A protein surface that mixes charged and nonpolar groups poses a problem of balance: an antibody must compensate the charges it shields from water while fitting the hydrophobic side chains between them. The site considered here, on a DUF2158 domain-containing protein from Dyadobacter, spreads aspartates, basic residues and aromatic rings across strands and loops.

The target sequence is: MDTLKFMKGDWVKEKGNDQLMQVDDYQIVETVVCPGGSASLPVTKRVFSGKVWCTWVNENKAVITQPFWEDDLEPASYRQESVRAYPSLNHTH

The starting antibody Fv is: VH: QVQLVQSGAEVKKPGSSVKVSCKASGGTAIVAWDHWVRQAPGQGLEYLGYIRSESGYINYNEKFKGRVTITADKSTSTAYMELSSLRSEDTAVYYCAREERVLGLDYYDYWGQGTMVTVSS VL: DVVMTQSPLSLPVTLGQPASISCRSSQSLLSGNGSNALYWFQQRPGQSPRRLIYKASNRDSGVPDRFSGSGSGTDFTLKISRVEAEDVGVYYCMQDYGKPPTFGQGTKLEIK

Computed backbone of the complex, before any changes:
């Protein structure tokens, strides 16, 4: 497996997008493979989908979690002012 | 402060199943991972898997795939771990642990008191 | 699986003296974004574990500043600058870079 580009809590953004997000985890999916080639009984394997779960807070103060292709993400810098704009989902004042 | 309260100790026969509950109270479950970890008597810690509260995404330790089922009920703030086809090697204290995140700031770590599961004939 | 090796496995320490626990991983825990997926936990006698350090060097809320974590890649250290009686217990490192997350064997800290 190649070196993972990100880990939980990393700040990222989609290339060409200014929305700051945090990485949750790599998305693992099950796929069906045939061990030993033809005629073998299929089994399921757990593999990295190519996507990373990311979370952010949208303009309506909703928490959004969606998968993004790892190759479409780039590192982003946390800035105190950018993060101050993130409302808590369950706190209303 | 989040408090995690687990279901009581269980004694099980080989081949049966056990379902351990973990009820959270007192917190703000905005974004949370409910992790499950076990500890055999006199031994170290072993990871079982987690469920992500908002998405319902689950990640299992492959060693236990097919035997472990992790679920959550948001309406009762309760997570569950079920282990089937029990063996004597599954005798352990089972812990739930909640990792909570307020986006952009802190990670909070909370642990239940543990549930002893004893598998014996 | 990623193997986590702690040393020492038993650590007797005099009250007020420093303690140091080593953790080595079988592969690098350094992500492409410069963070290390390495965590430290404390388990006091008869209690559940609690996290002390996340991402190798960040203290969790409520953890005394006498605890510090350092290291990168494959070699990591937990230090206690002045051991207190309440620090007795078993300390575990854990990695969450390779799947599944795995723990070291534990280091039992005792007061001599």
């Amino acid at each position: 497996m190649d070196t993972l580009k990100f880990m939980k809590g990393d700040w990222v953004k989609e290339k060409g997008n200014d929305q700051l997000m945090q990485v949750d985890d790599y998305q693992i999916v099950e796929t069906v493979v045939c061990p030993g080639g033809s005629a073998s009984l299929p089994v399921t394997k757990r593999v990295f989908s190519g996507k990373v779960w990311c979370t952010w807070v949208n303009e309506n103060k909703a928490v959004i979690t969606q998968p993004f292709w790892e190759d479409d993400l780039e590192p982003a810098s946390y800035r105190q002012e950018s993060v101050r704009a993130y409302p808590s989902l369950n706190h209303t004042h | 402060q989040v408090q995690l309260v687990q279901s009581g100790a269980e004694v099980k026969k080989p081949g049966s199943s056990v379902k351990v509950s973990c009820k959270a109270s007192g917190g703000t479950a905005i974004v949370a991972w409910d992790h499950w970890v076990r500890q055999a008597p006199g031994q170290g810690l072993e990871y079982l898997g987690y469920i992500r509260s908002e998405s319902g995404y689950i990640n299992y330790n492959e060693k236990f795939k097919g035997r472990v089922t992790i679920t959550a009920d948001k309406s009762t703030s309760t997570a569950y771990m079920e282990l089937s086809s029990l063996r004597s090697e599954d005798t352990a204290v089972y812990y739930c642990a909640r990792e909570e995140r307020v986006l952009g700031l802190d990670y909070y770590d909370y642990w239940g008191q543990g549930t002893m599961v004893t598998v014996s004939s | 699986d990623v193997v986590m090796t702690q040393s020492p496995l038993s650590l007797p320490v005099t009250l007020g003296q420093p303690a140091s626990i080593s953790c080595r991983s079988s592969q690098s825990l350094l992500s492409g974004n410069g963070s290390n997926a390495l965590y430290w936990f404390q388990q006091r006698p008869g209690q559940s574990p609690r996290r002390l350090i996340y991402k190798a060097s960040n203290r969790d809320s409520g953890v005394p500043d006498r605890f510090s974590g350092s290291g990168s890649g494959t070699d990591f250290t937990l230090k206690i600058s002045r051991v207190e009686a309440e620090d007795v217990g078993v300390y575990y490192c854990m990695q969450d870079y390779g799947k599944p997350p795995t723990f070291g064997q534990g280091t039992k800290l005792e007061i001599k």

Residues are numbered sequentially along each chain. All structures and effects on binding come from computation, not measurement. Each variant is built on and compared with the reference, the best design up to that point.

## Heavy-chain E99R

The first variant makes the change E99R in CDR-H3, where the glutamate lies against target K8 and forms a salt bridge with it. Computed binding goes down. The variant cannot be placed reliably on the target, but a positive charge facing the lysine would plausibly turn attraction into repulsion.

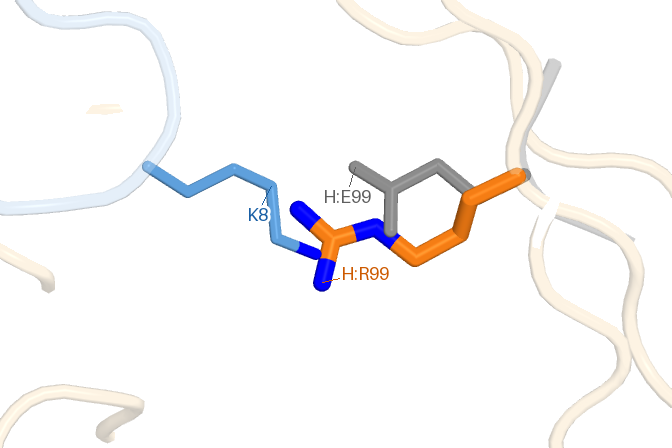
Heavy-chain E99R is laid onto the earlier design's pose near target K8, with the old side chain gray, the new one orange and the target blue. Here and below, any dashes link polar atoms that lie close in one sampled model; the description keeps to bonds found in a majority of the models.

## Light-chain Y97L

Light-chain Y97, in CDR-L3, rests against target L4 and hydrogen-bonds to its backbone. The change Y97L is predicted to be harmful. No dependable pose emerges, although leucine's lack of both the ring and the hydroxyl offers a likely explanation.

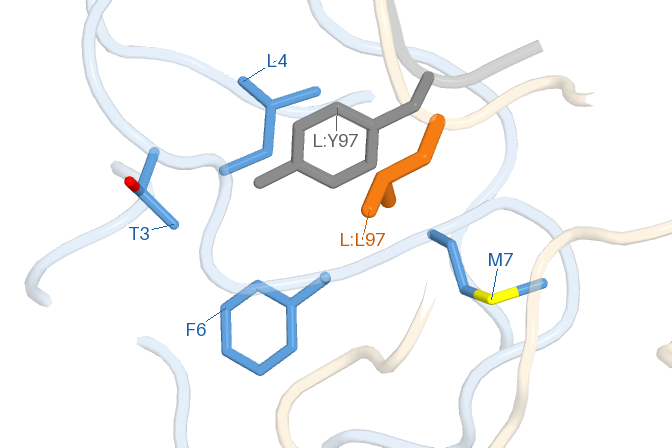
Light-chain Y97L is shown with target T3, L4, F6 and M7.

## Heavy-chain R101L

R101L replaces a CDR-H3 arginine that contacts target Q22, hydrogen-bonds to the V23 backbone and pairs with D24. The variant outperforms the start in silico and becomes the reference. The leucine lies against target G9, while heavy-chain L103 gains target W11, light-chain D96 pairs with target K8, and light-chain K99 reaches target I28. The arginine's polar bonds may not have repaid the cost of burying it.

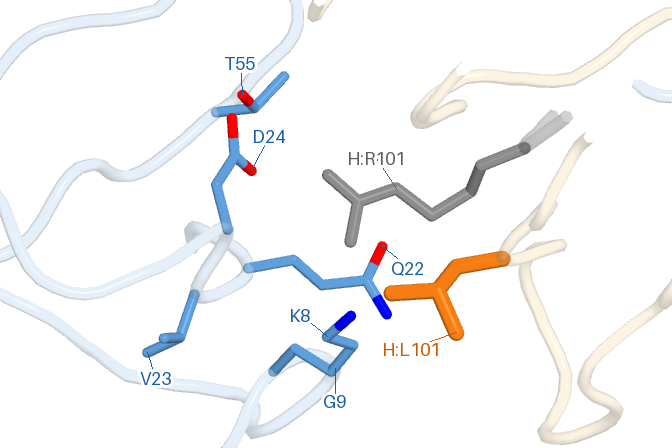
Heavy-chain R101L is shown with target G9, Q22, V23 and D24.

## Heavy-chain L103F

L103F enlarges a CDR-H3 leucine that sits against target W11 and Y86. This variant ranks lower. The phenylalanine only grazes target W11, Y78, V83 and Y86, and light-chain K55 loses its hydrogen bond to the target K8 backbone. A rigid ring probably settles among these residues less easily than leucine.

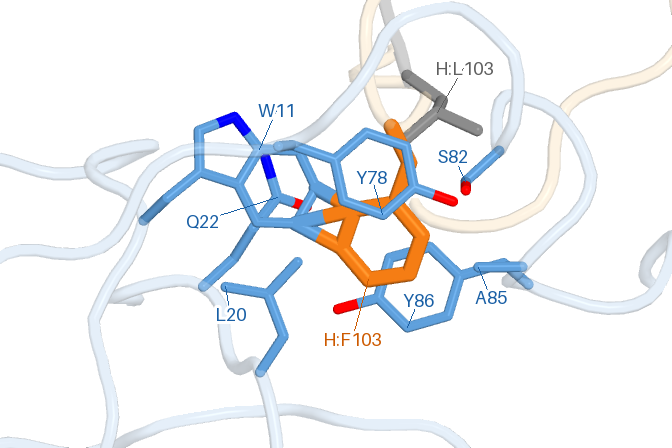
Heavy-chain L103F appears among target W11, Y78, A85 and Y86.

## Heavy-chain S55I

In CDR-H2, S55I replaces a serine in marginal contact with target T65. Computed binding goes up, and the change is carried forward. Isoleucine fits against both target W53 and T65, and the added nonpolar burial seems the likeliest cause. Elsewhere, the heavy-chain G104 backbone gains a hydrogen bond to target Q22, while the salt bridge from light-chain D96 lapses.

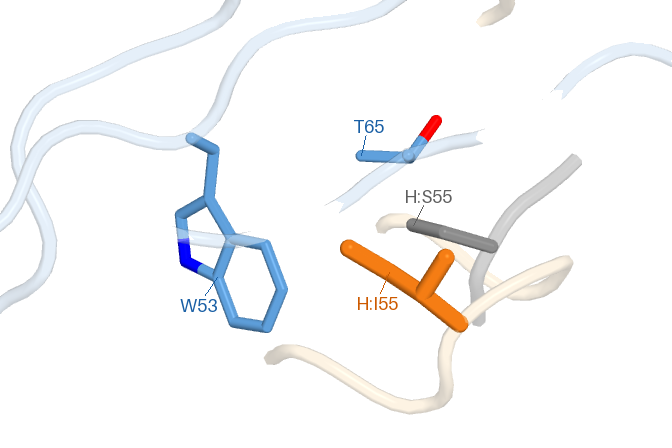
Heavy-chain S55I is shown beside target W53 and T65.

## Heavy-chain Y57L with light-chain N36M/K99Y

Of the residues changed here, heavy-chain Y57 contacts target Q27 and W53 and hydrogen-bonds to the backbone of Y26 and I28. Light-chain N36 brushes target M7, and light-chain K99 pairs with target D25. The combination underperforms in silico. Heavy-chain L57 touches only target D25, while light-chain M36 and Y99 make glancing contacts. The lost hydrogen bonds and salt bridge are plausible causes, though their shares cannot be separated.

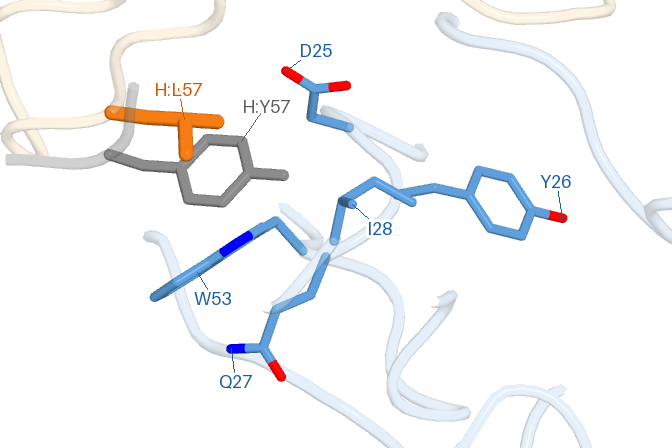
Heavy-chain Y57L is shown with target D25, Y26, Q27, I28 and W53.

## Heavy-chain I30F/L103M with light-chain N33H

Heavy-chain I30 lies against target V63, P87 and L89, and heavy-chain L103 now only skims target W11, Q22 and Y86. Light-chain N33 hydrogen-bonds to target D10 and, backbone to backbone, to K5. Together, I30F/L103M and N33H are predicted to be harmless but bring no gain, so the reference stands. The phenylalanine keeps only target V63, the methionine meets W11, and the histidine trades D10 for P75. Gains and losses may cancel.

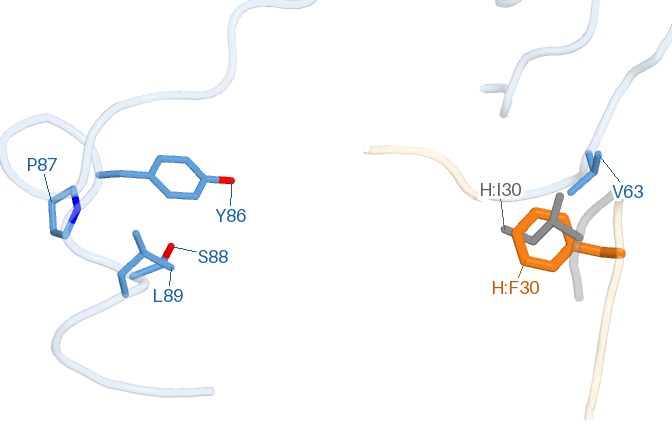
Heavy-chain I30F appears with target V63, P87 and L89.

## Heavy-chain W33E/R52S/G104Y

These changes replace a tryptophan lying against target K8 and D24, an arginine bonded to target D24 and T65, and a glycine whose backbone bonds to target Q22. The variant ranks far worse. Its position on the target is uncertain, so no single change can be blamed. Removing a positive charge and adding a negative one near target D24 is probably costly, and tyrosine may not fit where glycine did.

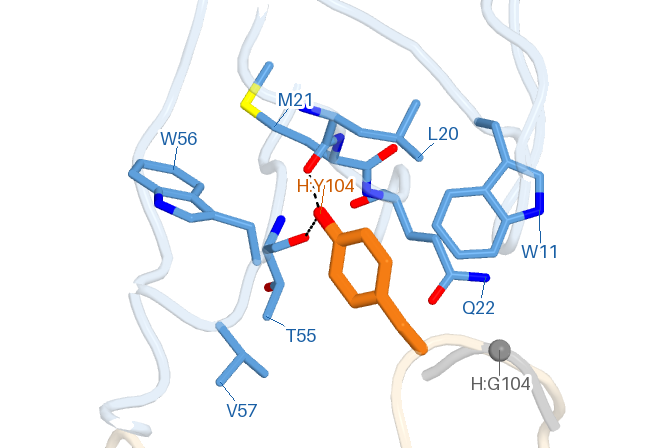
Heavy-chain G104Y is shown with target W11, Q22, W56 and V57.

## Heavy-chain G26F/L101P with light-chain G32W

Before these changes, heavy-chain G26 has no stable contact, heavy-chain L101 touches target Q22, and light-chain G32 shares a backbone hydrogen bond with target L4. Computed binding falls. The phenylalanine, proline and tryptophan reach target T92, Y86 and K5, respectively, but heavy-chain G104 and Y107 lose their hydrogen bonds to the target. Proline may distort CDR-H3, though its effect is not isolated.

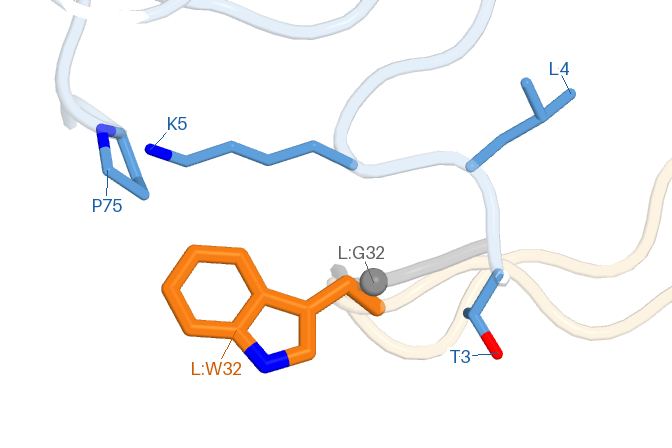
Light-chain G32W is shown with target T3, L4, K5 and P75.

## Light-chain S31L

S31L replaces a small CDR-L1 residue that sits against target M7. The variant ranks below the reference. Leucine touches more of the target, spanning L4, K5, F6 and M7, so the contacts alone do not explain the result.

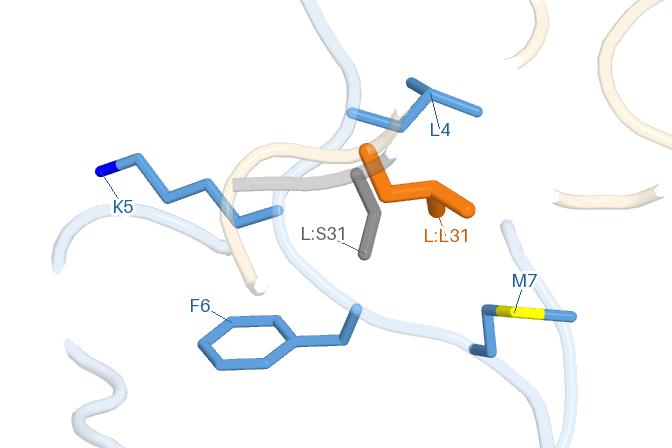
Light-chain S31L appears beside target L4, K5, F6 and M7.

## Heavy-chain W33Y

W33Y puts a smaller aromatic ring in CDR-H1, where tryptophan covers target K8 and D24. The change is predicted to be harmful. Tyrosine keeps both neighbours and even hydrogen-bonds to D24, which suggests that the broad indole surface is worth more than the added bond.

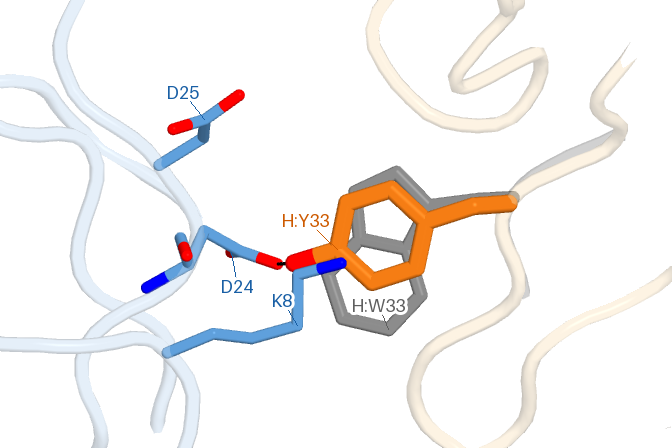
Heavy-chain W33Y is shown with target K8, D24 and D25.

## Heavy-chain L105Y

L105Y alters a CDR-H3 leucine that makes no lasting contact with the target. Computed binding is essentially unchanged, and the leucine stays. Tyrosine likewise finds no steady partner, as expected of a position that contributes little to the interface.

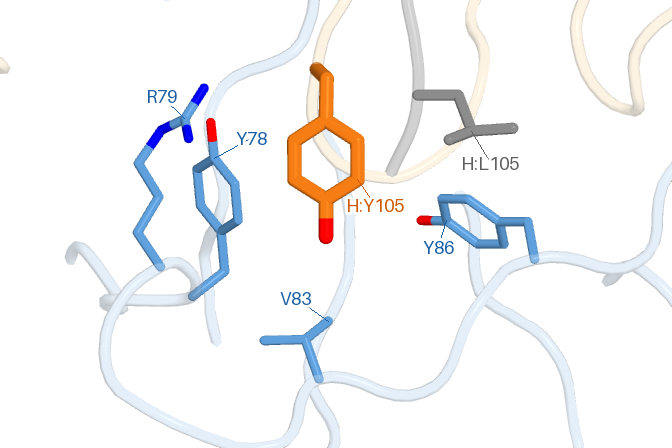
Heavy-chain L105Y is shown with target Y78, R79, V83 and Y86.

## Heavy-chain I55H

I55H exchanges the isoleucine lying against target W53 and T65 for a polar ring. It underperforms in silico. Histidine retains both partners, but heavy-chain R52 loses its hydrogen bond to target T65, and heavy-chain Y57 leaves target Q27 and W53 for D25. The ring appears to unsettle its CDR-H2 neighbours.

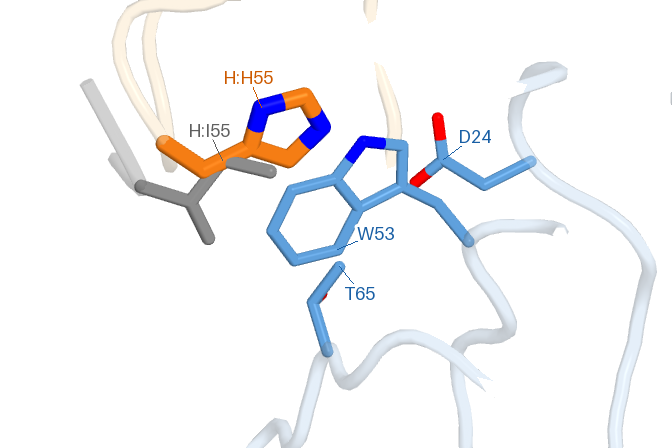
Heavy-chain I55H appears with target D24, W53 and T65.

## Heavy-chain G27E/L103Y with light-chain S35P

In the reference, heavy-chain G27 has no regular partner, heavy-chain L103 lightly touches target W11, Q22 and Y86, and light-chain S35 contacts target M7. With all three changed, the design ranks lower. The glutamate hydrogen-bonds to target S88, the tyrosine meets A85, and the proline keeps M7. These contacts reveal no clear cause, although the result echoes the earlier aromatic change at heavy-chain position 103.

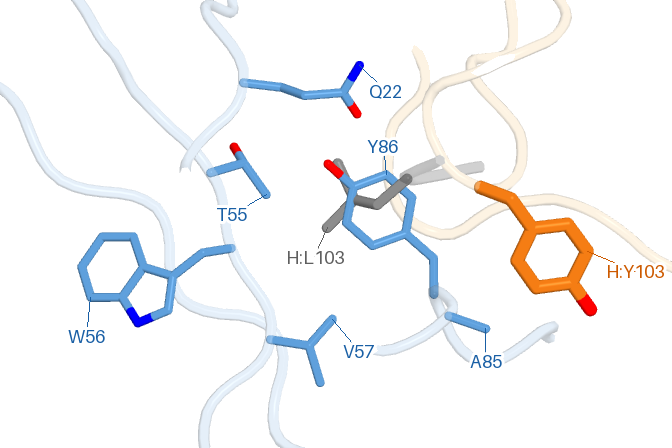
Heavy-chain L103Y is shown with target Q22, W56, A85 and Y86.

## Heavy-chain A32Y/Y107D with light-chain S35Q

This variant changes heavy-chain A32, which has no stable contact, heavy-chain Y107, which hydrogen-bonds to the target K8 backbone, and light-chain S35, which touches target M7. The set is predicted to be helpful and gives the new reference. The glutamine hydrogen-bonds to target D10, while neither new heavy-chain residue steadily engages the target. Heavy-chain W33 and Y57 gain contacts with target D25, though light-chain K55 loses a salt bridge to target D10. The benefit may be direct or may reflect resettled loops, and no one change can be credited.

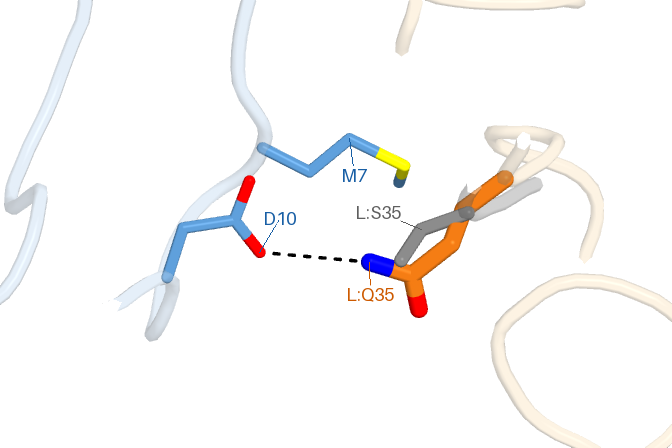
Light-chain S35Q is shown beside target M7 and D10.

## Heavy-chain L103I

L103I replaces a leucine that now nestles among target W11, V83, A85 and Y86. The two designs rank about equally, and leucine is retained. Isoleucine exchanges target V83 for Y78 and keeps the rest, so this patch seems to accept either aliphatic shape.

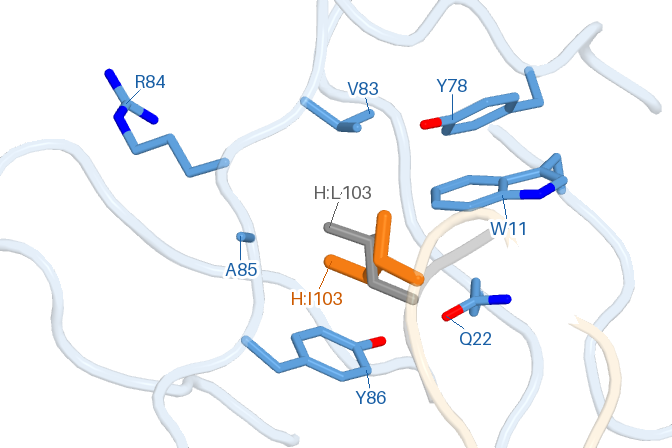
Heavy-chain L103I appears among target W11, Y78, V83, A85 and Y86.

## Heavy-chain I55T

I55T places a smaller, more polar branched residue where isoleucine meets target W53 and T65. Computed binding goes down. Threonine holds T65 but no longer reaches W53, supporting the inference that this position benefits from nonpolar bulk against the target tryptophan.

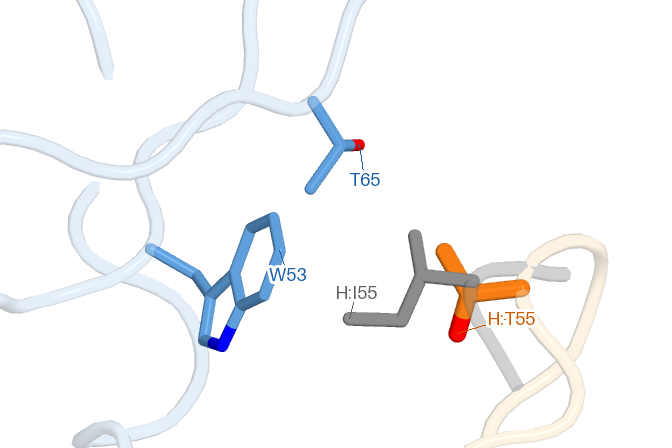
Heavy-chain I55T is shown beside target W53 and T65.

## Heavy-chain R52N

R52N removes the CDR-H2 arginine that forms a salt bridge with target D24 and a hydrogen bond with T65. The variant ranks worse. Asparagine hydrogen-bonds to target D24 and D25, but a short, neutral amide apparently cannot replace the arginine's charge and reach.

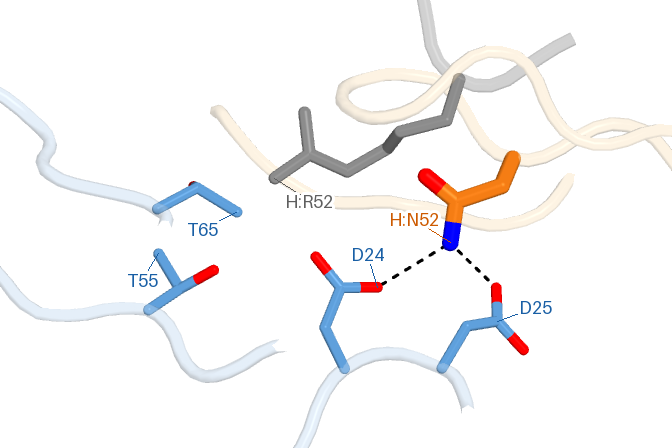
Heavy-chain R52N is shown with target D24, D25, T55 and T65.

## The resulting design

The best design carries heavy-chain A32Y/S55I/R101L/Y107D and light-chain S35Q. It ranks far better than the start, and its interface is predicted with moderate confidence.

Its sequence is: VH: QVQLVQSGAEVKKPGSSVKVSCKASGGTAIVYWDHWVRQAPGQGLEYLGYIRSEIGYINYNEKFKGRVTITADKSTSTAYMELSSLRSEDTAVYYCAREELVLGLDDYDYWGQGTMVTVSS VL: DVVMTQSPLSLPVTLGQPASISCRSSQSLLSGNGQNALYWFQQRPGQSPRRLIYKASNRDSGVPDRFSGSGSGTDFTLKISRVEAEDVGVYYCMQDYGKPPTFGQGTKLEIK

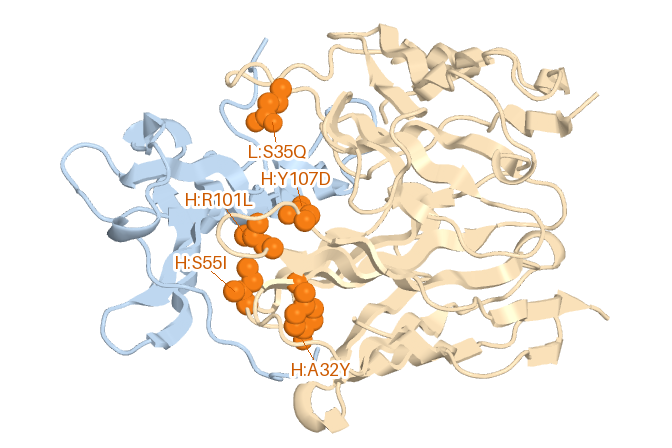
The final complex is shown with the target pale blue, the binder pale orange and the side chains that differ from the start as orange spheres.

The predictions favor a binder that matches the target's central charges, with heavy-chain E99 opposite target K8, heavy-chain R52 opposite target D24, and the broad ring of heavy-chain W33 against both target residues. Light-chain Y97 is favored against target L4. Heavy-chain Y57 and light-chain K99, around target D25, also appear worth keeping, although they are changed only in combination.

Around this polar core, the predictions favor aliphatic heavy-chain side chains: isoleucine at 55 against target W53 and T65, leucine rather than arginine at 101 near target Q22, and leucine or isoleucine at 103 beside target W11 and Y86. Light-chain Q35, bonded to target D10, is supported only together with heavy-chain Y32 and D107.

The predictions argue against reversing or removing the central charges, shrinking heavy-chain W33, placing a polar residue at heavy-chain 55 or an aromatic one at 103, and enlarging light-chain S31 to leucine. At this site, additional contacts alone are a poor guide to computed binding, which seems to depend more on whether each side chain's size and polarity suit its neighbours.